Target, a flagellin from Sphingomonadales (possibly a single domain of it): MLMLRQNPHDAYRKVQVNARILGSDHKDLVAICFEQVVSEVGRAIRANETGDTTNRSEALTRAIAAITALEMGLDRSNPVAGALEQLYGAARETILGCVVSFNTEAMSEVRSDFAEIGAALTAAN

Starting binder, a 125-residue nanobody: EVQLLESGGGLVQPGGSLRLSCAASGRTSSILRMGWFRQAPGKGREFVATILWIVGTAYYGDSVKGRFTISRDNSKNTAYLQMNSLRAEDTAVYYCAALVGYNGRGSSESSYDYWGQGTQVTVSS

Here is the predicted structure of the unmutated complex.
Amino acid sequence: MLMLRQNPHDAYRKVQVNARILGSDHKDLVAICFEQVVSEVGRAIRANETGDTTNRSEALTRAIAAITALEMGLDRSNPVAGALEQLYGAARETILGCVVSFNTEAMSEVRSDFAEIGAALTAAN
Amino acid sequence: EVQLLESGGGLVQPGGSLRLSCAASGRTSSILRMGWFRQAPGKGREFVATILWIVGTAYYGDSVKGRFTISRDNSKNTAYLQMNSLRAEDTAVYYCAALVGYNGRGSSESSYDYWGQGTQVTVSS
Repeated sequence: MLMLRQNPHDAYRKVQVNARILGSDHKDLVAICFEQVVSEVGRAIRANETGDTTNRSEALTRAIAAITALEMGLDRSNPVAGALEQLYGAARETILGCVVSFNTEAMSEVRSDFAEIGAALTAAN
Repeated sequence: EVQLLESGGGLVQPGGSLRLSCAASGRTSSILRMGWFRQAPGKGREFVATILWIVGTAYYGDSVKGRFTISRDNSKNTAYLQMNSLRAEDTAVYYCAALVGYNGRGSSESSYDYWGQGTQVTVSS
């Protein structure tokens, strides 16, 4: 029996294709996605401060795409996989909520947590 | 749903030490942060400390920085608050709290979703 729907890793593959230009392996791809979340959440916060709803919407979309890639690429053998899945889900819900009503304090916490966790995962190599 | 149970409160002399514990049960995999707040008689709840569960990074309120240390033991789903150099003004009911979503700052009591019943700490000669 073959898969009937899109591969769960389609979003991660899109990030992997872009990251190939940057000369990365799997760990680098995860780090790049964490950095992408940090960068795009930061852009959304700044766009919100200036009332730039077009750039805000684009930044939120890119942040969601990076989180989707992280969710789809999650390595279940990783001892912290459960905690990462929870982090990604909470961040996704927060970012989606910002489409309707932007919450700068919550988004700043997402940005800070992803920066710290991304650095820790990279350092563990 | 997460349930929190504090322990370790009591009576201590100024300059003394206590260690508080907060055991979490239920859907503990959803916890992003564990925090401690305190409420002295006639006052609102004051932020004491919070820890980002997955990596252990901690933040402290200004009044306790340098004297209190928050830590966690993931295998026991338990957060700890080591309180050193205790002063009379540290007398309060100490509450453990769990944050499972991004609703605002991790130092804001309104961001926390689940609360323990509290444990009394009394610093008196």

The site was a mostly helical face of the target, combining a nonpolar stretch (Ala83, Leu84, Leu87, Ala90, Ala91, Ile117) with an acidic one (Glu105, Glu109, Asp113, Glu116). All three of the nanobody's CDR loops touched it. Numbering is sequential along each chain and follows no antibody scheme. Every structure and binding effect described here was computed, and none was measured. Each step mutated the best design so far, called the template, and was compared with it.

Step 1 combined L52I and Y102H. In CDR2, Leu52 had rested on the target's Asp113 and Ile117. In CDR3, Tyr102 had lain against the target's Ala90, Ala91, Thr94, Glu109, Val110 and Asp113, hydrogen bonding to Asp113 and, through its backbone, to Thr94. The pair was predicted to hinder binding severely and was dropped. No reliable pose emerged. Histidine's shorter ring may have failed to span the tyrosine's site, but the effect of L52I could not be separated out.

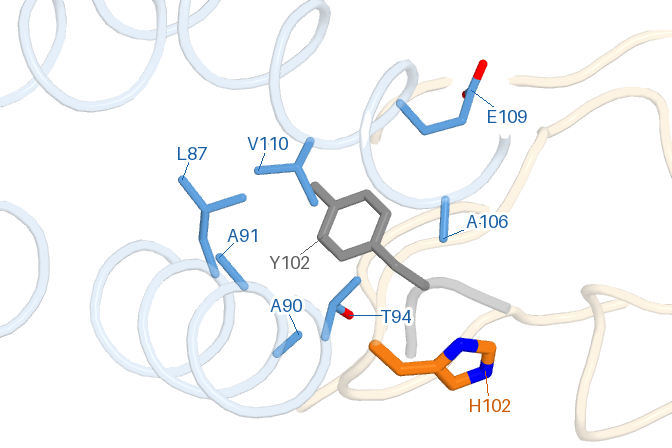
Y102H laid onto the template's pose, with the old side chain gray, the new one orange and target residues, including Ala90, Thr94 and Val110, blue. These views use one predicted model apiece and draw its polar contacts as dashes; some don't hold up in repeat predictions, and the text doesn't count them.

Step 2 made L32R and N103D. Leu32 in CDR1 had contacted the target's Gln86 and Leu87, while the binder's Asn103 in CDR3 had grazed the target's Asn103 and Ala106. This variant was modelled as binding far more loosely and was set aside. Arg32 formed a salt bridge with the target's Asp113, and Asp103 sat near the like-charged Glu109. The binder's Arg33 traded its salt bridge to Glu109 for one to Glu116, and Ser30 lost its hydrogen bond to Gln86. Charge repulsion, the loss of a nonpolar side chain, or both may have shifted the interface.

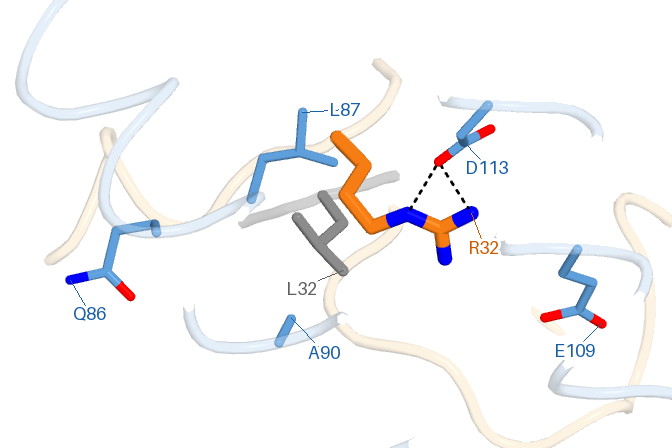
L32R beside the target's Gln86, Leu87 and Asp113.

Step 3 paired S30D with I54T. Ser30 in CDR1 had made a backbone hydrogen bond to the target's Gln86, and Ile54 in CDR2 had nestled against Ala83, Leu84 and Ile117. Predicted binding deteriorated sharply, and neither mutation was kept. The complex could not be placed with confidence. A smaller, polar threonine plausibly suited that hydrophobic patch poorly, though the added charge at position 30 may also have mattered.

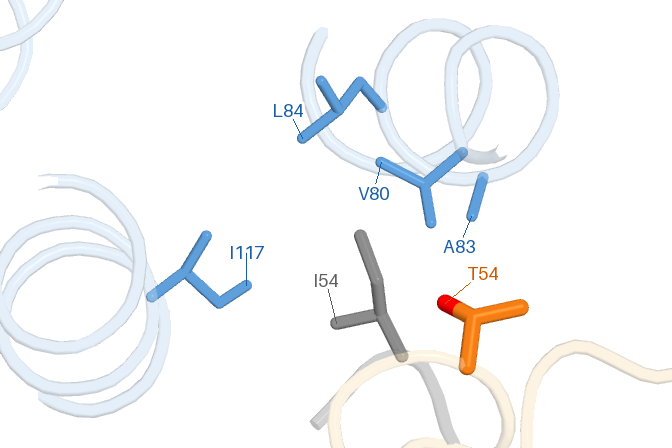
I54T among the target's Val80, Ala83, Leu84 and Ile117.

Step 4 introduced S29L and G106D. Ser29 in CDR1 had only brushed the target's Gln86, and Gly106 in CDR3 had made a backbone hydrogen bond to Glu109. With these mutations, the binder was predicted to hold the target more tightly, and it became the template. Leu29 settled on the target's Gly82, while Asp106 lay against Glu109 despite their shared charge. The binder's Ser30 and Leu32 lost their contacts with Gln86, and Arg33 lost its salt bridge to Glu109. The new packing may have outweighed these costs, but the contacts did not clearly explain the gain.

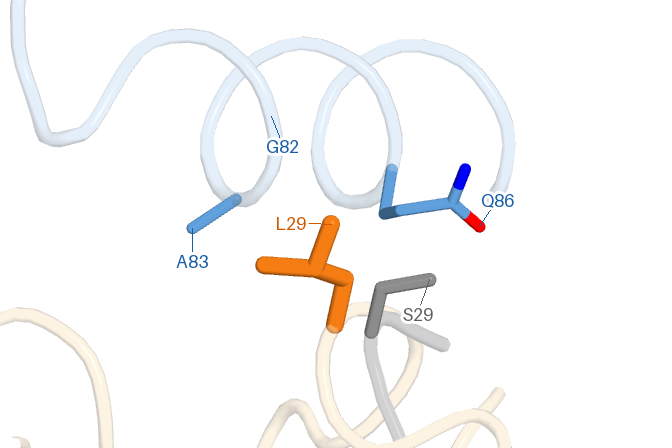
S29L beside the target's Gly82, Ala83 and Gln86.

Step 5 tested G104I alone. Gly104 in CDR3 had made only glancing contact with the target's Glu105, Ala106 and Glu109. The mutation greatly reduced predicted affinity and was discarded. No dependable pose was found. Glycine permits backbone shapes that a β-branched residue resists, so the loop may have needed that freedom.

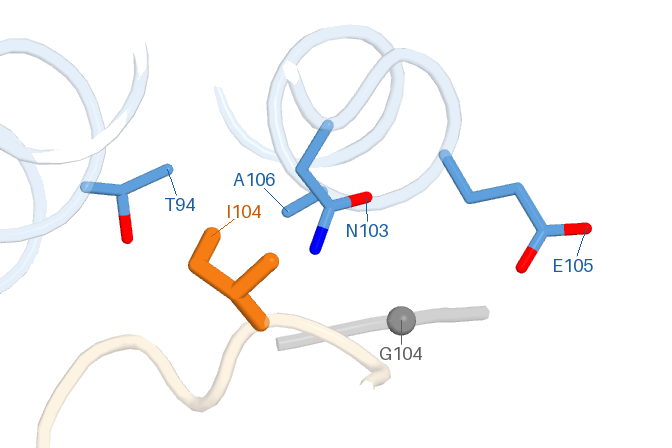
G104I laid onto the template's pose near the target's Asn103, Glu105 and Ala106.

Step 6 combined L29I and Y102D. Leu29 had rested on the target's Gly82, and Tyr102 had kept its earlier contacts while also reaching Leu87. Together the mutations were computed to hinder binding badly, and the template stayed as it was. The variant had no trustworthy pose. Aspartate would remove the aromatic ring and bring negative charge toward the target's Glu109 and Asp113, a likely cause, although L29I was not tested separately.

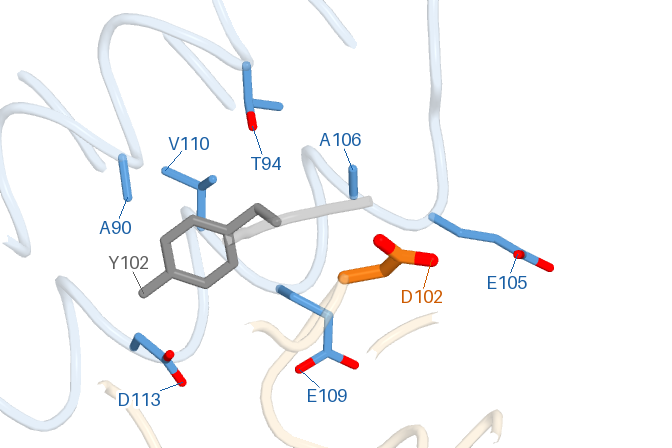
Y102D laid onto the template's pose near the target's Thr94, Glu109 and Asp113.

Step 7 made V55I and R105S. Val55 in CDR2 had touched the target's Ile117 and Ala120, and Arg105 in CDR3 had packed against the target's Glu105 and formed a salt bridge with it. This variant was predicted to bind more tightly and became the template. Ile55 kept both contacts and added Glu116, whereas Ser105 only skimmed Glu105 and Glu109. The extra methylene may have filled the space against the helix better, and the salt bridge was evidently dispensable in this combination. Neither mutation could be credited alone.

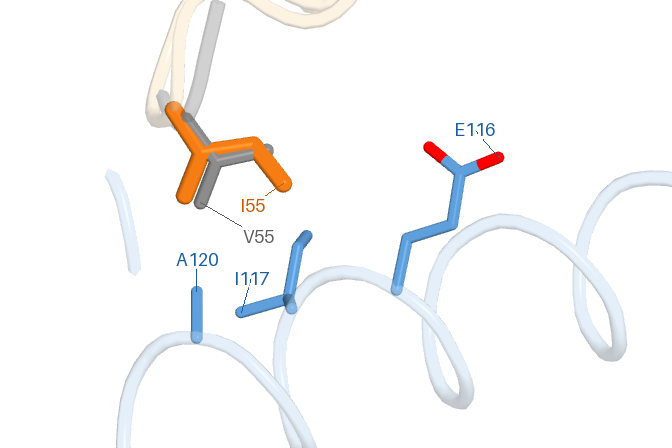
V55I against the target's Glu116, Ile117 and Ala120.

Step 8 tried G104T, replacing the glycine that had lightly touched the target's Glu105, Ala106 and Glu109. Computed binding deteriorated greatly, and the glycine stayed. Thr104 packed against Glu105, but the binder's Tyr102 gained a contact with Ala106 while losing Leu87 and its backbone hydrogen bond to Thr94. A second β-branched residue here thus appeared to distort the loop and unsettle the tyrosine.

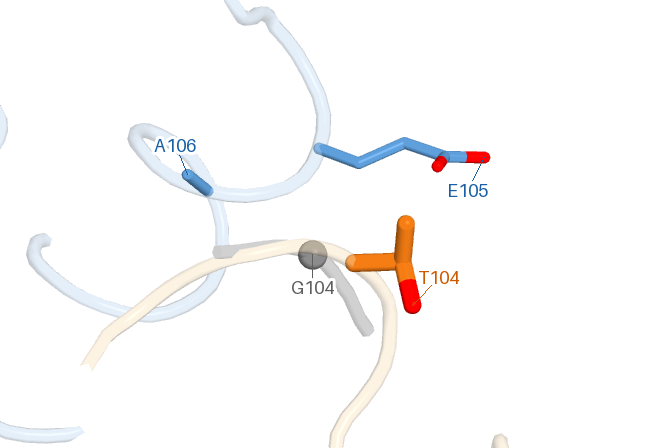
G104T beside the target's Glu105 and Ala106.

Step 9 paired L32W with T57A. Leu32 had lain on the target's Leu87, and Thr57 in CDR2 had hydrogen bonded to Glu116. With both mutations, the binder appeared in the model to bind far less tightly, and they were dropped. No convincing pose resulted. Tryptophan may have been too bulky beside Leu87, and alanine lacks the hydroxyl for a side-chain hydrogen bond. Either could have been responsible.

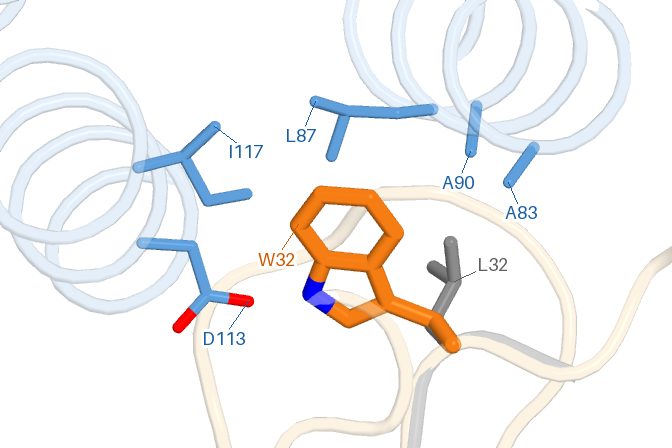
L32W laid onto the template's pose near the target's Ala83, Leu87 and Ala90.

Step 10 introduced N103T and G104H. The binder's Asn103 had made a backbone hydrogen bond to the target's Asn103, and Gly104 had sat at the fringe of Glu105, Ala106 and Glu109. The pair lowered predicted affinity and was not carried forward. Thr103 preserved the hydrogen bond, His104 and Ser105 packed on the target's Glu105, Ser105 also bonded to it through its backbone, and Tyr102 reached Ala106. These added contacts did not explain the loss. It was milder than with isoleucine or threonine at 104, suggesting that loop shape mattered more than bulk, though N103T clouded the comparison.

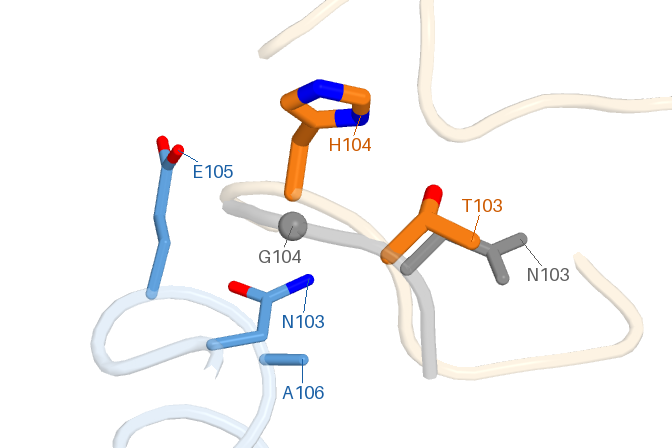
N103T and G104H beside the target's Asn103, Glu105 and Ala106.

Step 11 tested Y102S alone. Tyr102 had spanned the target surface from Leu87 and Thr94 across to Val110 and Asp113, with hydrogen bonds to Thr94 and Asp113. The mutation was predicted to hinder binding severely and was rejected. The binder could no longer be placed reliably. Serine retains a hydroxyl but has neither the ring nor the reach, which pointed to the tyrosine as an anchor.

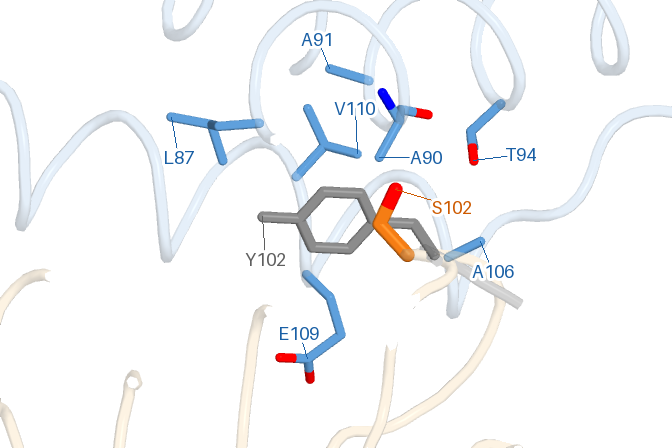
Y102S laid onto the template's pose near the target's Ala90, Ala91, Thr94 and Val110.

Step 12 made G101T. Gly101 in CDR3 had just grazed the target's Ala90. The variant was computed to bind far more loosely and was discarded. It gave no credible pose, and so slight a contact hardly accounted for that. A branched side chain may have crowded the helix or bent the backbone leading into Tyr102.

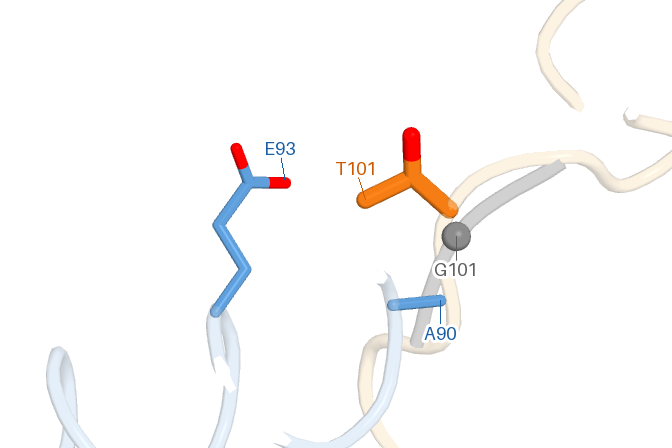
G101T laid onto the template's pose near the target's Ala90 and Glu93.

Step 13 combined T57E and Y102H. Thr57 had hydrogen bonded to the target's Glu116, and Tyr102 had covered the surface around Ala90, Ala91, Thr94 and Val110 while bonding to Asp113. Predicted binding deteriorated steeply, and both mutations were dropped. No pose could be trusted. Glutamate could have repelled Glu116, but losing the tyrosine may have been enough by itself.

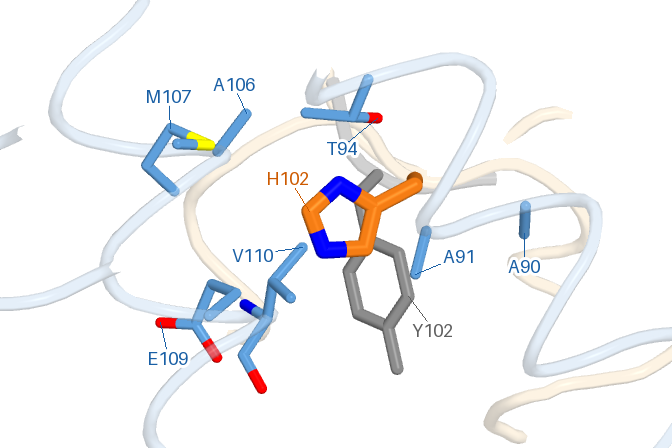
Y102H laid onto the template's pose near the target's Ala91, Thr94, Met107 and Val110.

Step 14 tried Y102Q alone, exchanging the ring that had packed between the target's helices and hydrogen bonded to Asp113. With this mutation, the binder was expected to bind much less tightly, and the tyrosine stayed. Again no reliable pose emerged. Glutamine is longer than serine and can also hydrogen bond, so the missing feature was probably the broad aromatic surface, or the placement of the hydroxyl at its tip.

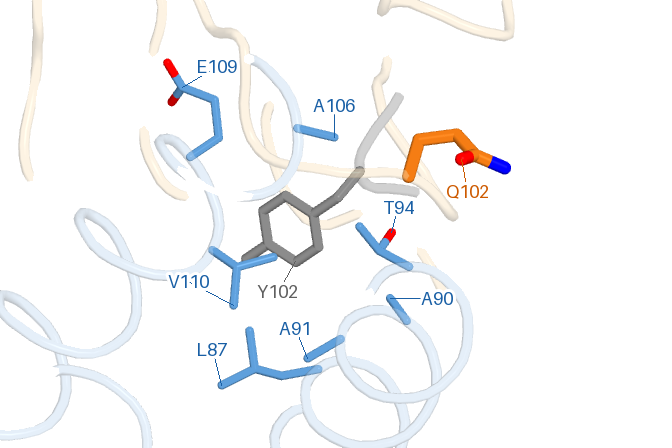
Y102Q laid onto the template's pose near the target's Leu87, Ala90, Thr94 and Val110.

Step 15 made D106K. Asp106 had packed against the target's Glu109, putting two negative charges close together. The mutation enhanced predicted affinity, and the variant became the template. Lys106 kept the packing, formed a salt bridge with Glu109 and restored the backbone hydrogen bond that glycine had made. Turning repulsion into attraction was the likely reason, which suggested that step 4 had gained despite the aspartate's charge.

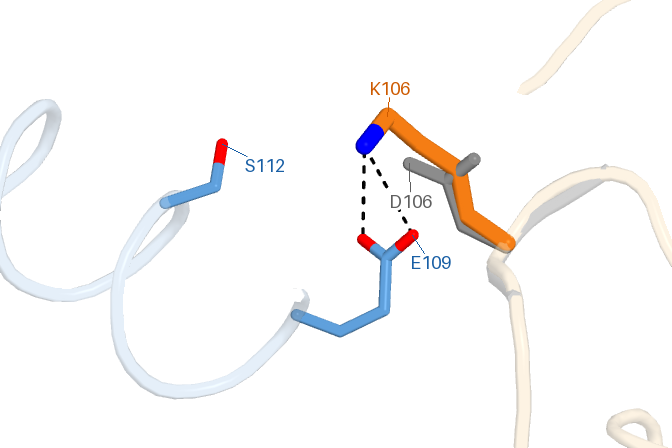
D106K beside the target's Glu109 and Ser112.

Step 16 tested L32I, where Leu32 had rested on the target's Leu87. The mutation was predicted to be roughly binding-neutral and was not adopted. Ile32 made the same contact, and the binder's Leu29 regained its touch on Gly82. A nonpolar side chain of the same size apparently served about equally well.

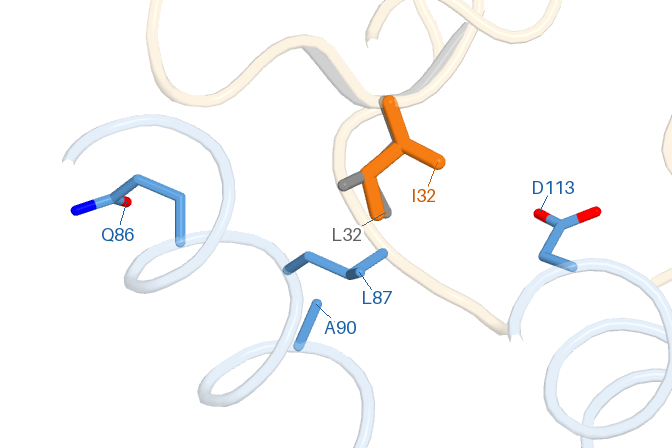
L32I near the target's Gln86, Leu87 and Ala90.

The best design was the one from step 15, which differed from the start by S29L, V55I, R105S and G106K. It was predicted to bind far better than the starting nanobody, and its interface was modelled with confidence.

Final binder: EVQLLESGGGLVQPGGSLRLSCAASGRTLSILRMGWFRQAPGKGREFVATILWIIGTAYYGDSVKGRFTISRDNSKNTAYLQMNSLRAEDTAVYYCAALVGYNGSKSSESSYDYWGQGTQVTVSS

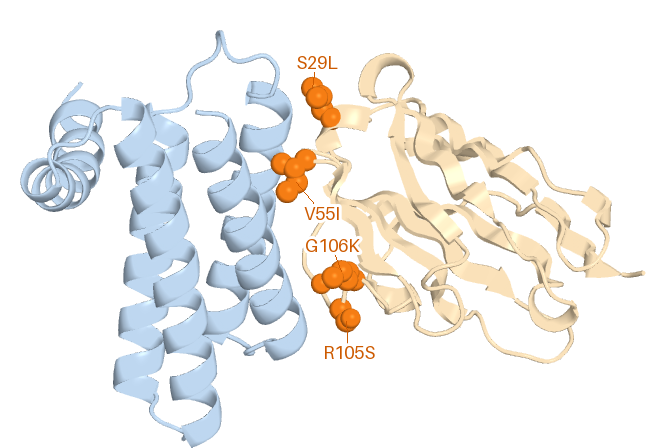
The whole final complex, with the target pale blue, the binder pale orange and the side chains that differ from the start as orange spheres.

Against this target, the predictions favored a tyrosine at binder position 102, covering the surface around the target's Ala90, Ala91, Thr94 and Val110 and hydrogen bonding to Asp113. Every variant that replaced it lost its pose. They also favored glycine at 101 and 104, where even threonine was costly, probably because the loop had to hold that tyrosine in place.

The nonpolar stretch suited medium-sized aliphatic side chains: leucine or isoleucine at binder position 32 against the target's Leu87, and Leu52, Ile54 and Ile55 around its Ile117. The acidic stretch suited positive charges and hydrogen bond donors, with the binder's Lys106 meeting Glu109, Arg33 meeting Asp113 and Thr57 meeting Glu116, although an arginine at 105 was not required. Leu29 and Ser105 arrived in favorable pairs, but their own contributions remained unknown. The main things to avoid were replacing Tyr102, adding side chains at the two glycines and leaving a negative charge beside Glu109. On evidence from paired mutations only, the predictions also argued against charged or oversized residues at 32, a polar residue at 54 and giving up Thr57.